# Antibody Fv design against a NIPSNAP family protein

A proline set in a helix is the most distinctive residue of the site on this target, a NIPSNAP family protein from Rhodobacterales. The helical surface around it mixes hydrophobic and charged side chains.

Target sequence: MLTCIIQYQIAHHKRAQFQTYARMWGEAIPRNGAELRGYFAPHEGSATLGYGIYDIPSLAEYEAYRARLAQDPLARAAFDLARDEQLLIREDRTFLHRIDRA

Starting Fv: VH: QVQLVQSGAEVKKPGSSVKVSCEASGVTLSNSHVSWVRQAPGQGLEWMGGILVKFEYANYAQKFQGRVTITADGLTSTVYMELSRLRSEDTAVYFCARGGDEDTKALFVRDIWGQGTMVTVSA VL: DIQMTQSPSSLSASVGDRVTITCRASQSIGNSLNWYQQKPGKAPSLLIFSANKLQSGVPSRFSGSGSGTDFTLTISSLQPEDFATYYCQQDYRKVFTFGQGTKVEIK

Here is the predicted structure of the unmutated complex.
């Protein structure tokens, strides 16, 4: 089981658009086979740092998931929103494995 | 019975605005994309814009940007299109059309159409 | 915007003929192409979606093919009720543009 953490640097004045973007991914991610842990917007500290976090069994399953996303018109609309609104200054995706507690 | 019912025909003067309604019966619009498509007399179909109702996210063709507003009332399963600063070239039949059912690949596929609303713009 | 060019703009054909209408996209749209039929005074109705998938209730004489930039609608044996205008539309990226239409006249 891998956890994908997406760290977003959100453009100034685009928090409302990020909320819409996150809500769209809230539907698109799970229906394409990843387990969404959540989307997170700035609350305290940074005003522009956001996160999207989901679990996926393996990188092989991630490749299959990406192929399914390519056929999902909602996922394409979310990508279009981000591009058209210049929503994201930066997006960093990291795949991690959980270190289990004792 | 599944259908979209649009408001009635309108005659408008140049410079005014029109607001056309599109109400669903037998289906909900909450998980749908609803488009507005117009057709001038003797002409083809022209996509104006649409709304992802669940997300209240509307977008528009650049030609209509700034003149068209598409909104939805989730409680009544009704979508509205308002076109401002009307000109004679805006004389057309205006259709609403919803995206496919819950099938994600059909979200932007127009499987149900309203009957059309004639808007005539004349001095 | 993605331009959609249909050919021909109009055609005349007899009942029983095989009719082919083409649609070309100005850039690759994968299989994100739909075909609509519109009869005079009526709203359009969906025939084909995702390039080659037949909508429920549409006669099997209609078929779609193609991917990328070049697409075809085929009516294998034209019937009197197929007198209509046919539109392709891409749903790959907004603006969800239509082709200019192809009018099919019987006779």

Structures and outcomes here are all computed, with no assay behind any verdict. Binder residues carry VH or VL, target residues have no prefix, and numbering is sequential along each chain. Each candidate is built on and compared with the incumbent, the best design so far.

1. The swaps are VH L52I and K105D with VL N52S and Y92Q. Beforehand, VH L52 grazes M24, L74 and A77, VH K105 grazes Q71 and P73, VL N52 has no stable contact, and VL Y92 rests against R76. The bottom line is poorer predicted binding. VL Q92 stays against R76 and adds a backbone hydrogen bond, while the other contacts hold, so they do not explain the loss.

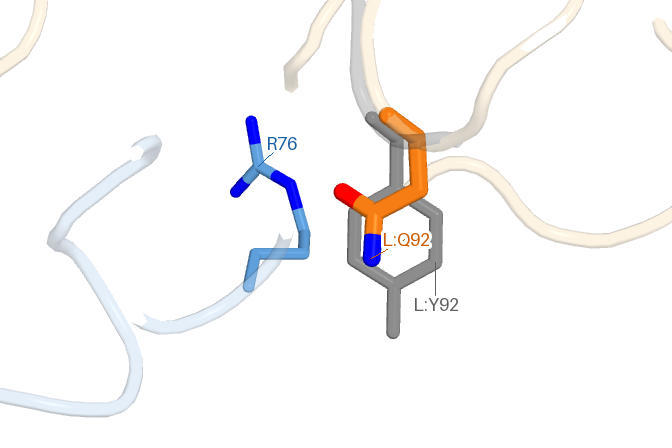
VL Y92Q beside R76, with the old side chain gray, the new one orange and target residues blue. Only one of the repeated predictions is pictured each time, with dashes for its possible hydrogen bonds; some don't hold up in repeat predictions, and the text doesn't count them.

2. This candidate combines VH F55V and K105H with VL D91S and K94Y. VH F55 lies across R23, M24, E27 and L74, VL K94 forms a salt bridge with D84, and the other two touch only lightly. Swapping these in is expected to leave a weaker binder. VH V55 reaches only R23 and M24, and VL Y94 has no stable partner. The smaller footprint of valine may outweigh new bonds from VH H105 to Q71 and VL R93 to D84.

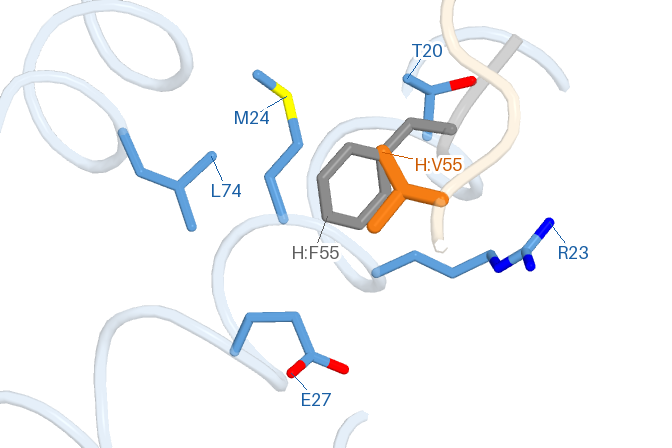
VH F55V with T20, R23, M24, E27 and L74.

3. VH F108R replaces a ring that sits against P73. The predicted consequence for complex formation is a loss. Arginine finds no lasting contact, probably because its charged tip is a poor partner for the nonpolar proline ring.

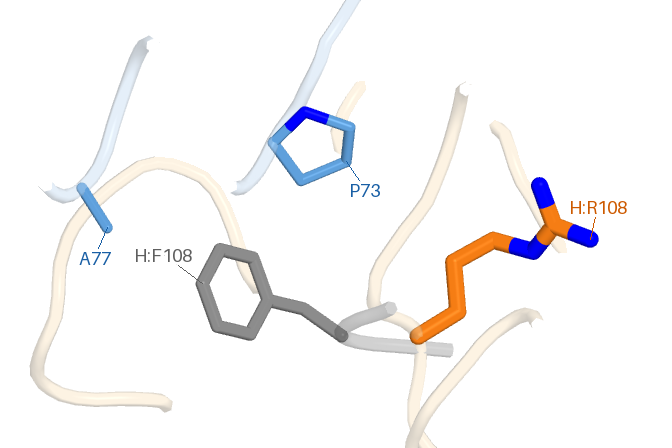
VH F108R with P73 and A77.

4. VH K54Y, F55Q and K105L come with VL D91W. VH K54 has a salt bridge to E27 and a backbone hydrogen bond with R23, VH F55 covers its patch around M24, and the other two are peripheral. The net result is much poorer predicted binding. VH Y54 keeps the backbone bond but not the bridge, and VH Q55 hydrogen-bonds to E27 but leaves L74. New contacts, including VL W91 against P73, apparently cannot replace the lost charge pair and ring.

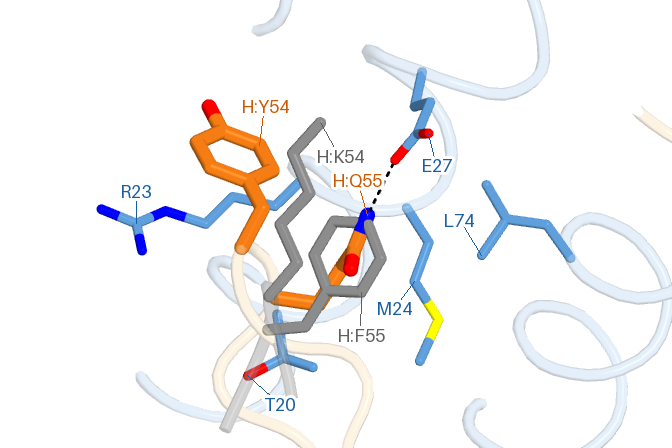
VH F55Q and K54Y with T20, R23, M24, E27 and L74.

5. VH R110L changes a CDR-H3 residue with no stable target contact. The swap yields a stronger predicted binder, which becomes the incumbent. Leucine does not engage the target either, so contacts offer no explanation, though an effect on loop shape is possible.

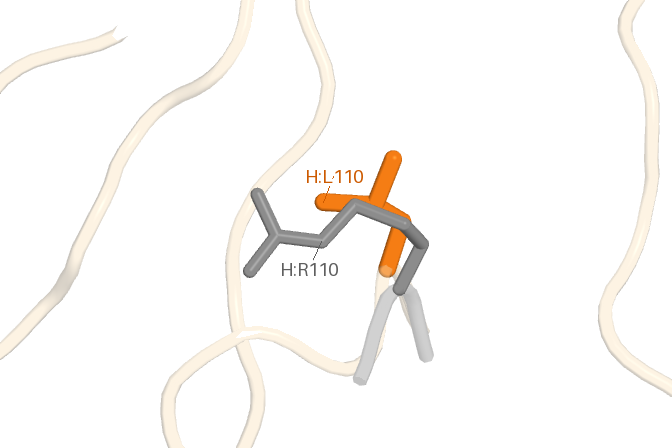
VH R110L, with no target residue near enough to draw.

6. The swaps are VH L52Y, Y57R, D103S and L107R. VH Y57 lies against T20, M24 and L81, and VH L107 against P73 and L74, while the other two make little or no contact. Predicted binding comes out far poorer. The Fv cannot be placed reliably, so its new contacts are unknown. Putting two arginines on largely nonpolar surfaces is a plausible cause.

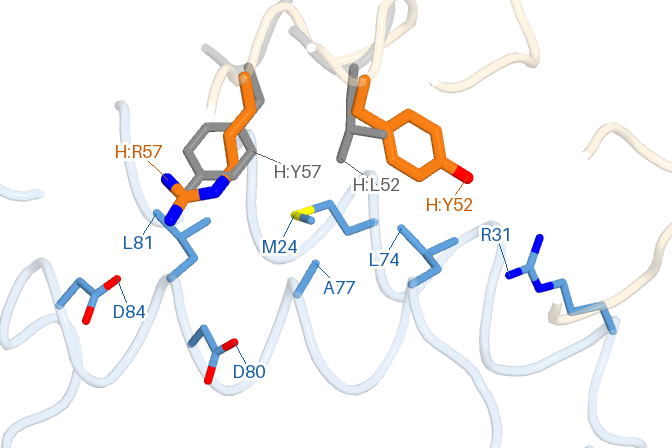
VH Y57R and L52Y with M24, R31, L74, A77, D80, L81 and D84.

7. VH K54N, F55M and E102M join VL Y92Q. They replace the lysine paired with E27, the ring over M24, an unengaged glutamate and the tyrosine on R76. Swapping them in leaves a much weaker modelled binder. VH M55 keeps the ring's partners, but VH N54 only brushes E27 and VL Q92 only brushes R76. Those weakened contacts may be responsible, though neither swap is isolated.

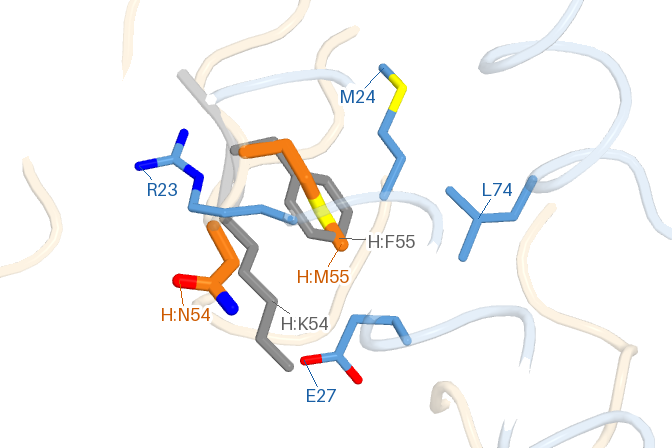
VH F55M and K54N with R23, M24, E27 and L74.

8. This candidate carries VH F55E, Y57L and E102Y with VL R93I. Both old rings touch M24, VH E102 is unengaged, and VL R93 pairs with D80 while lying near the like-charged R83. The computed effect on complex formation is a large loss. No dependable binding geometry emerges. A glutamate next to E27, in place of a ring covering hydrophobic side chains, is a likely contributor.

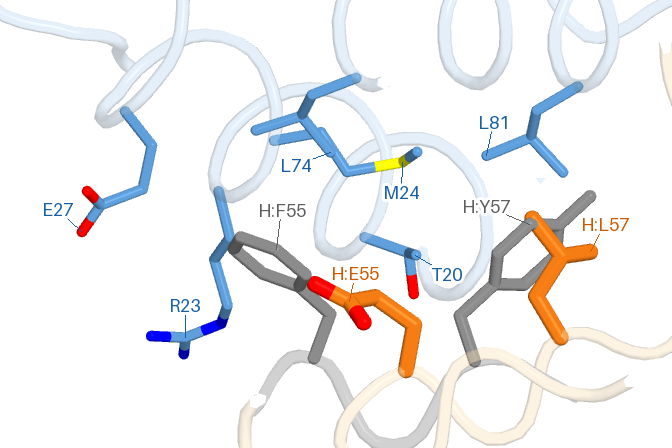
VH F55E and Y57L with T20, R23, M24, E27, L74 and L81.

9. VH Y57A and E102I come with VL K94F and V95K. VH Y57 contacts T20, M24 and L81, VL K94 pairs with D84, and the other two have no stable partner. The bottom line is improved predicted binding, and all four swaps enter the incumbent. VH A57 only skims T20 and M24, but VH I102 meets L74 and makes a backbone hydrogen bond with R31. VL F94 settles on A77 and D80, with a backbone bond to the latter, and VL K95 now lies against D84. Elsewhere, VH K105 bonds to the Q71 backbone and VH F108 reaches A77. Broader nonpolar packing probably helps, but no single swap can take the credit.

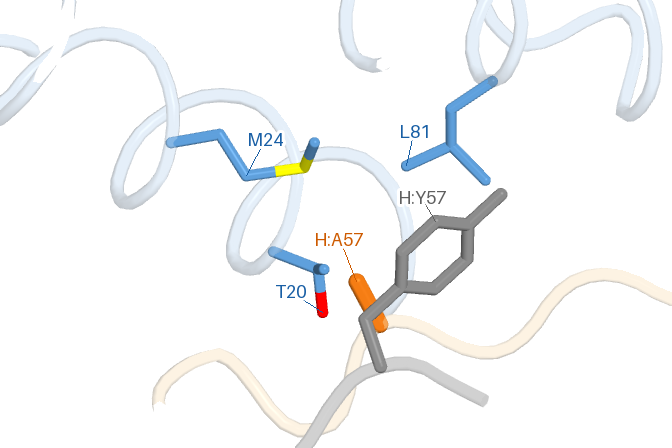
VH Y57A with T20, M24 and L81.

10. VH D103N neutralizes an aspartate that pairs with R31 but sits near E27. The swap is predicted to leave an about equally good binder, so the incumbent stays. Asparagine touches both only faintly, and the lost attraction and relieved repulsion may cancel.

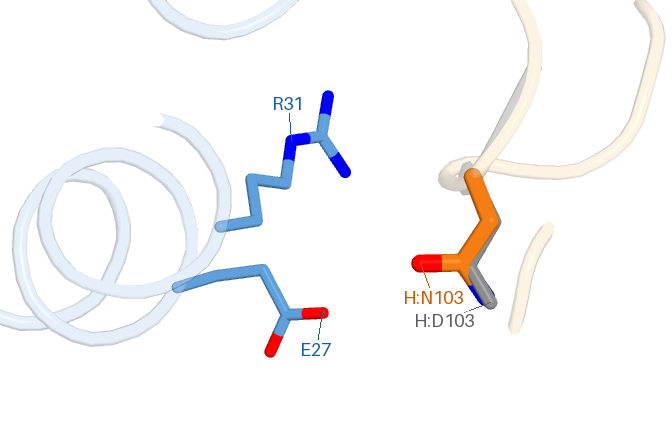
VH D103N with E27 and R31.

11. VH S30R alters a CDR-H1 serine with no lasting target contact. It makes essentially no difference to predicted complex formation and is not kept. Arginine also finds no partner, suggesting that this position lies outside the interface.

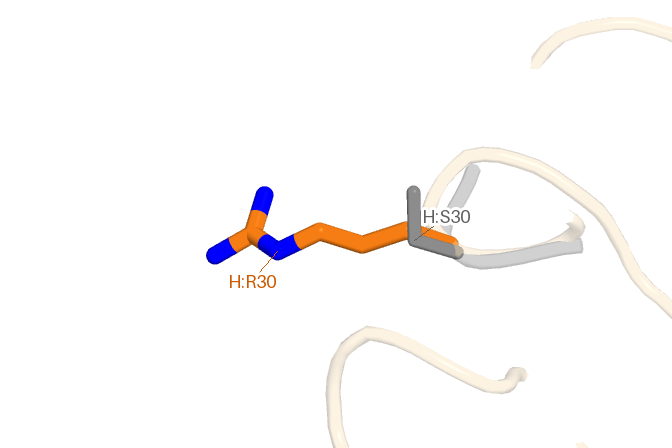
VH S30R, with no target residue in drawing range.

12. VH E56D and D103N are combined with VL N31S and F96L. Of the old residues only VH D103, near E27 and R31, engages the target. Predicted binding improves, and this candidate becomes the incumbent. VH D56 grazes T20, VH N103 grazes E27 and R31, and both VL positions remain unengaged. VH D103N was neutral alone, so the gain presumably involves the other swaps, in a way the contacts do not reveal.

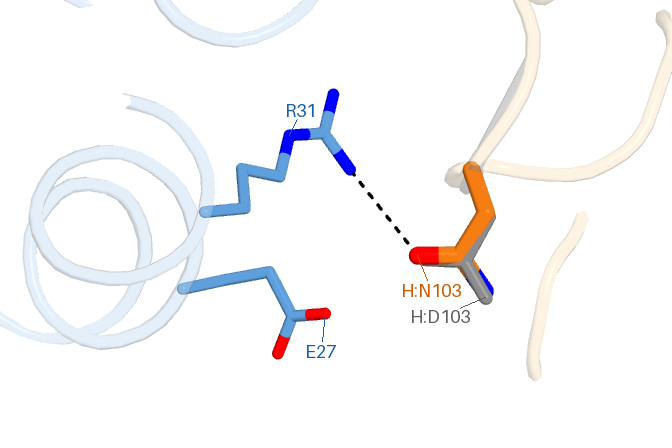
VH D103N in this combination, with E27 and R31.

13. VH F55G removes the side chain spanning R23, M24, E27 and L74. Swapping in glycine is expected to leave a far weaker binder. The Fv no longer has a reliable placement, which, for a lone swap, suggests that this ring anchors the interface. Glycine may also loosen the loop.

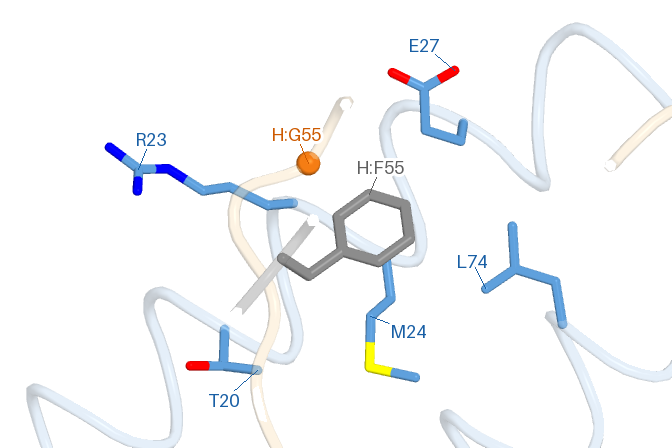
VH F55G with T20, R23, M24, E27 and L74.

14. VH F55Y and F108L accompany VL S32Y and Y92R. VH F55 covers its usual patch, VH F108 lies on P73 and A77, and VL Y92 holds R76, which VL S32 brushes. The predicted consequence for the complex is a large loss. VH Y55 keeps most contacts and hydrogen-bonds to E27, and VL Y32 bonds to R76. However, VH L108 disengages, VH L107 loses L74, and VL R92 puts positive charge beside R76. Lost packing and repulsion probably outweigh the new bonds.

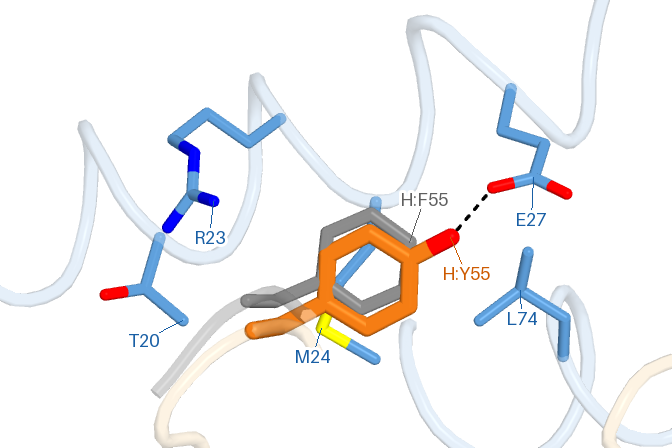
VH F55Y with T20, R23, M24, E27 and L74.

15. The swaps are VH D56N, N103H and L107M with VL S32R. VH L107 rests on P73 and L74, while the others make only glancing contacts. On balance, predicted binding is about unchanged, and the incumbent stands. VH M107 keeps both partners, as suits a flexible hydrophobic side chain. A hydrogen bond from VH H103 to E27 may offset VL R32 approaching R76 and VH I102 leaving L74.

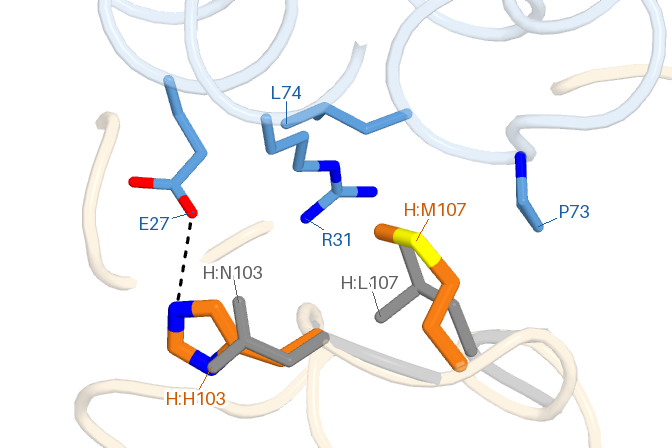
VH L107M and N103H with E27, R31, P73 and L74.

16. VH L107F joins VL Y92F, R93M and F94L. VH L107 contacts P73 and L74, VL Y92 holds R76, VL R93 sits near R83, and VL F94 covers A77, D80 and L81. Swapping these in gives a weaker predicted binder. VL F92 preserves the R76 contacts and VL M93 removes a like-charge pairing, but VH F107 only skims P73 and VL L94 retains just D80. Reduced hydrophobic coverage is the likely cost.

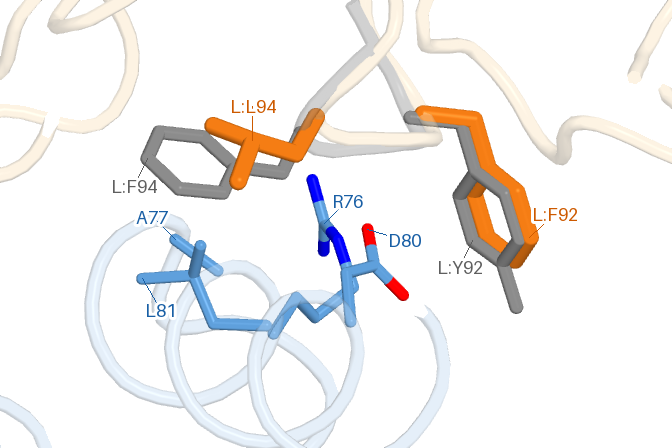
VL F94L and Y92F with R76, A77, D80 and L81.

The best design is candidate 12, which has a confidently modelled interface and is predicted to bind far better than the start. It carries VH E56D, Y57A, E102I, D103N and R110L, with VL N31S, K94F, V95K and F96L.

Final Fv: VH: QVQLVQSGAEVKKPGSSVKVSCEASGVTLSNSHVSWVRQAPGQGLEWMGGILVKFDAANYAQKFQGRVTITADGLTSTVYMELSRLRSEDTAVYFCARGGDINTKALFVLDIWGQGTMVTVSA VL: DIQMTQSPSSLSASVGDRVTITCRASQSIGSSLNWYQQKPGKAPSLLIFSANKLQSGVPSRFSGSGSGTDFTLTISSLQPEDFATYYCQQDYRFKLTFGQGTKVEIK

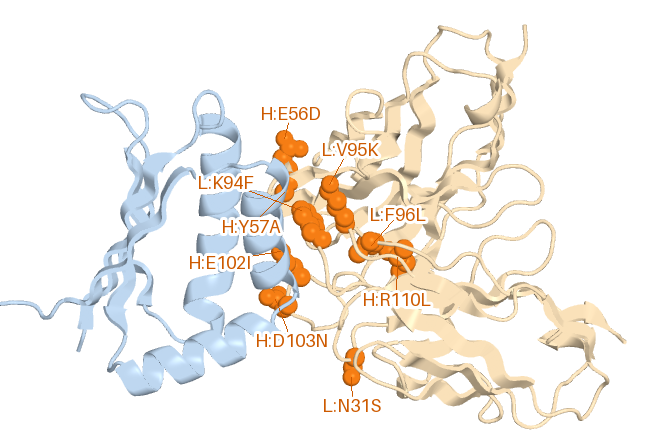
The whole final complex, with the target pale blue, the binder pale orange and side chains that differ from the start as orange spheres.

The predictions favor hydrophobic cover over M24, P73, L74, A77 and L81. Single swaps support phenylalanine at VH 55 and VH 108. Evidence from combinations points to leucine or methionine at VH 107, isoleucine at VH 102, and phenylalanine at VL 94 beside lysine at VL 95. Around this core, the favored designs keep VH K54 paired with E27 and an aromatic ring at VL 92 against R76. Leucine is also preferred to arginine at VH 110, despite making no stable contact.

The predictions argue against small or polar residues at VH 55, arginine on the nonpolar patches, and trading established packing for extra hydrogen bonds.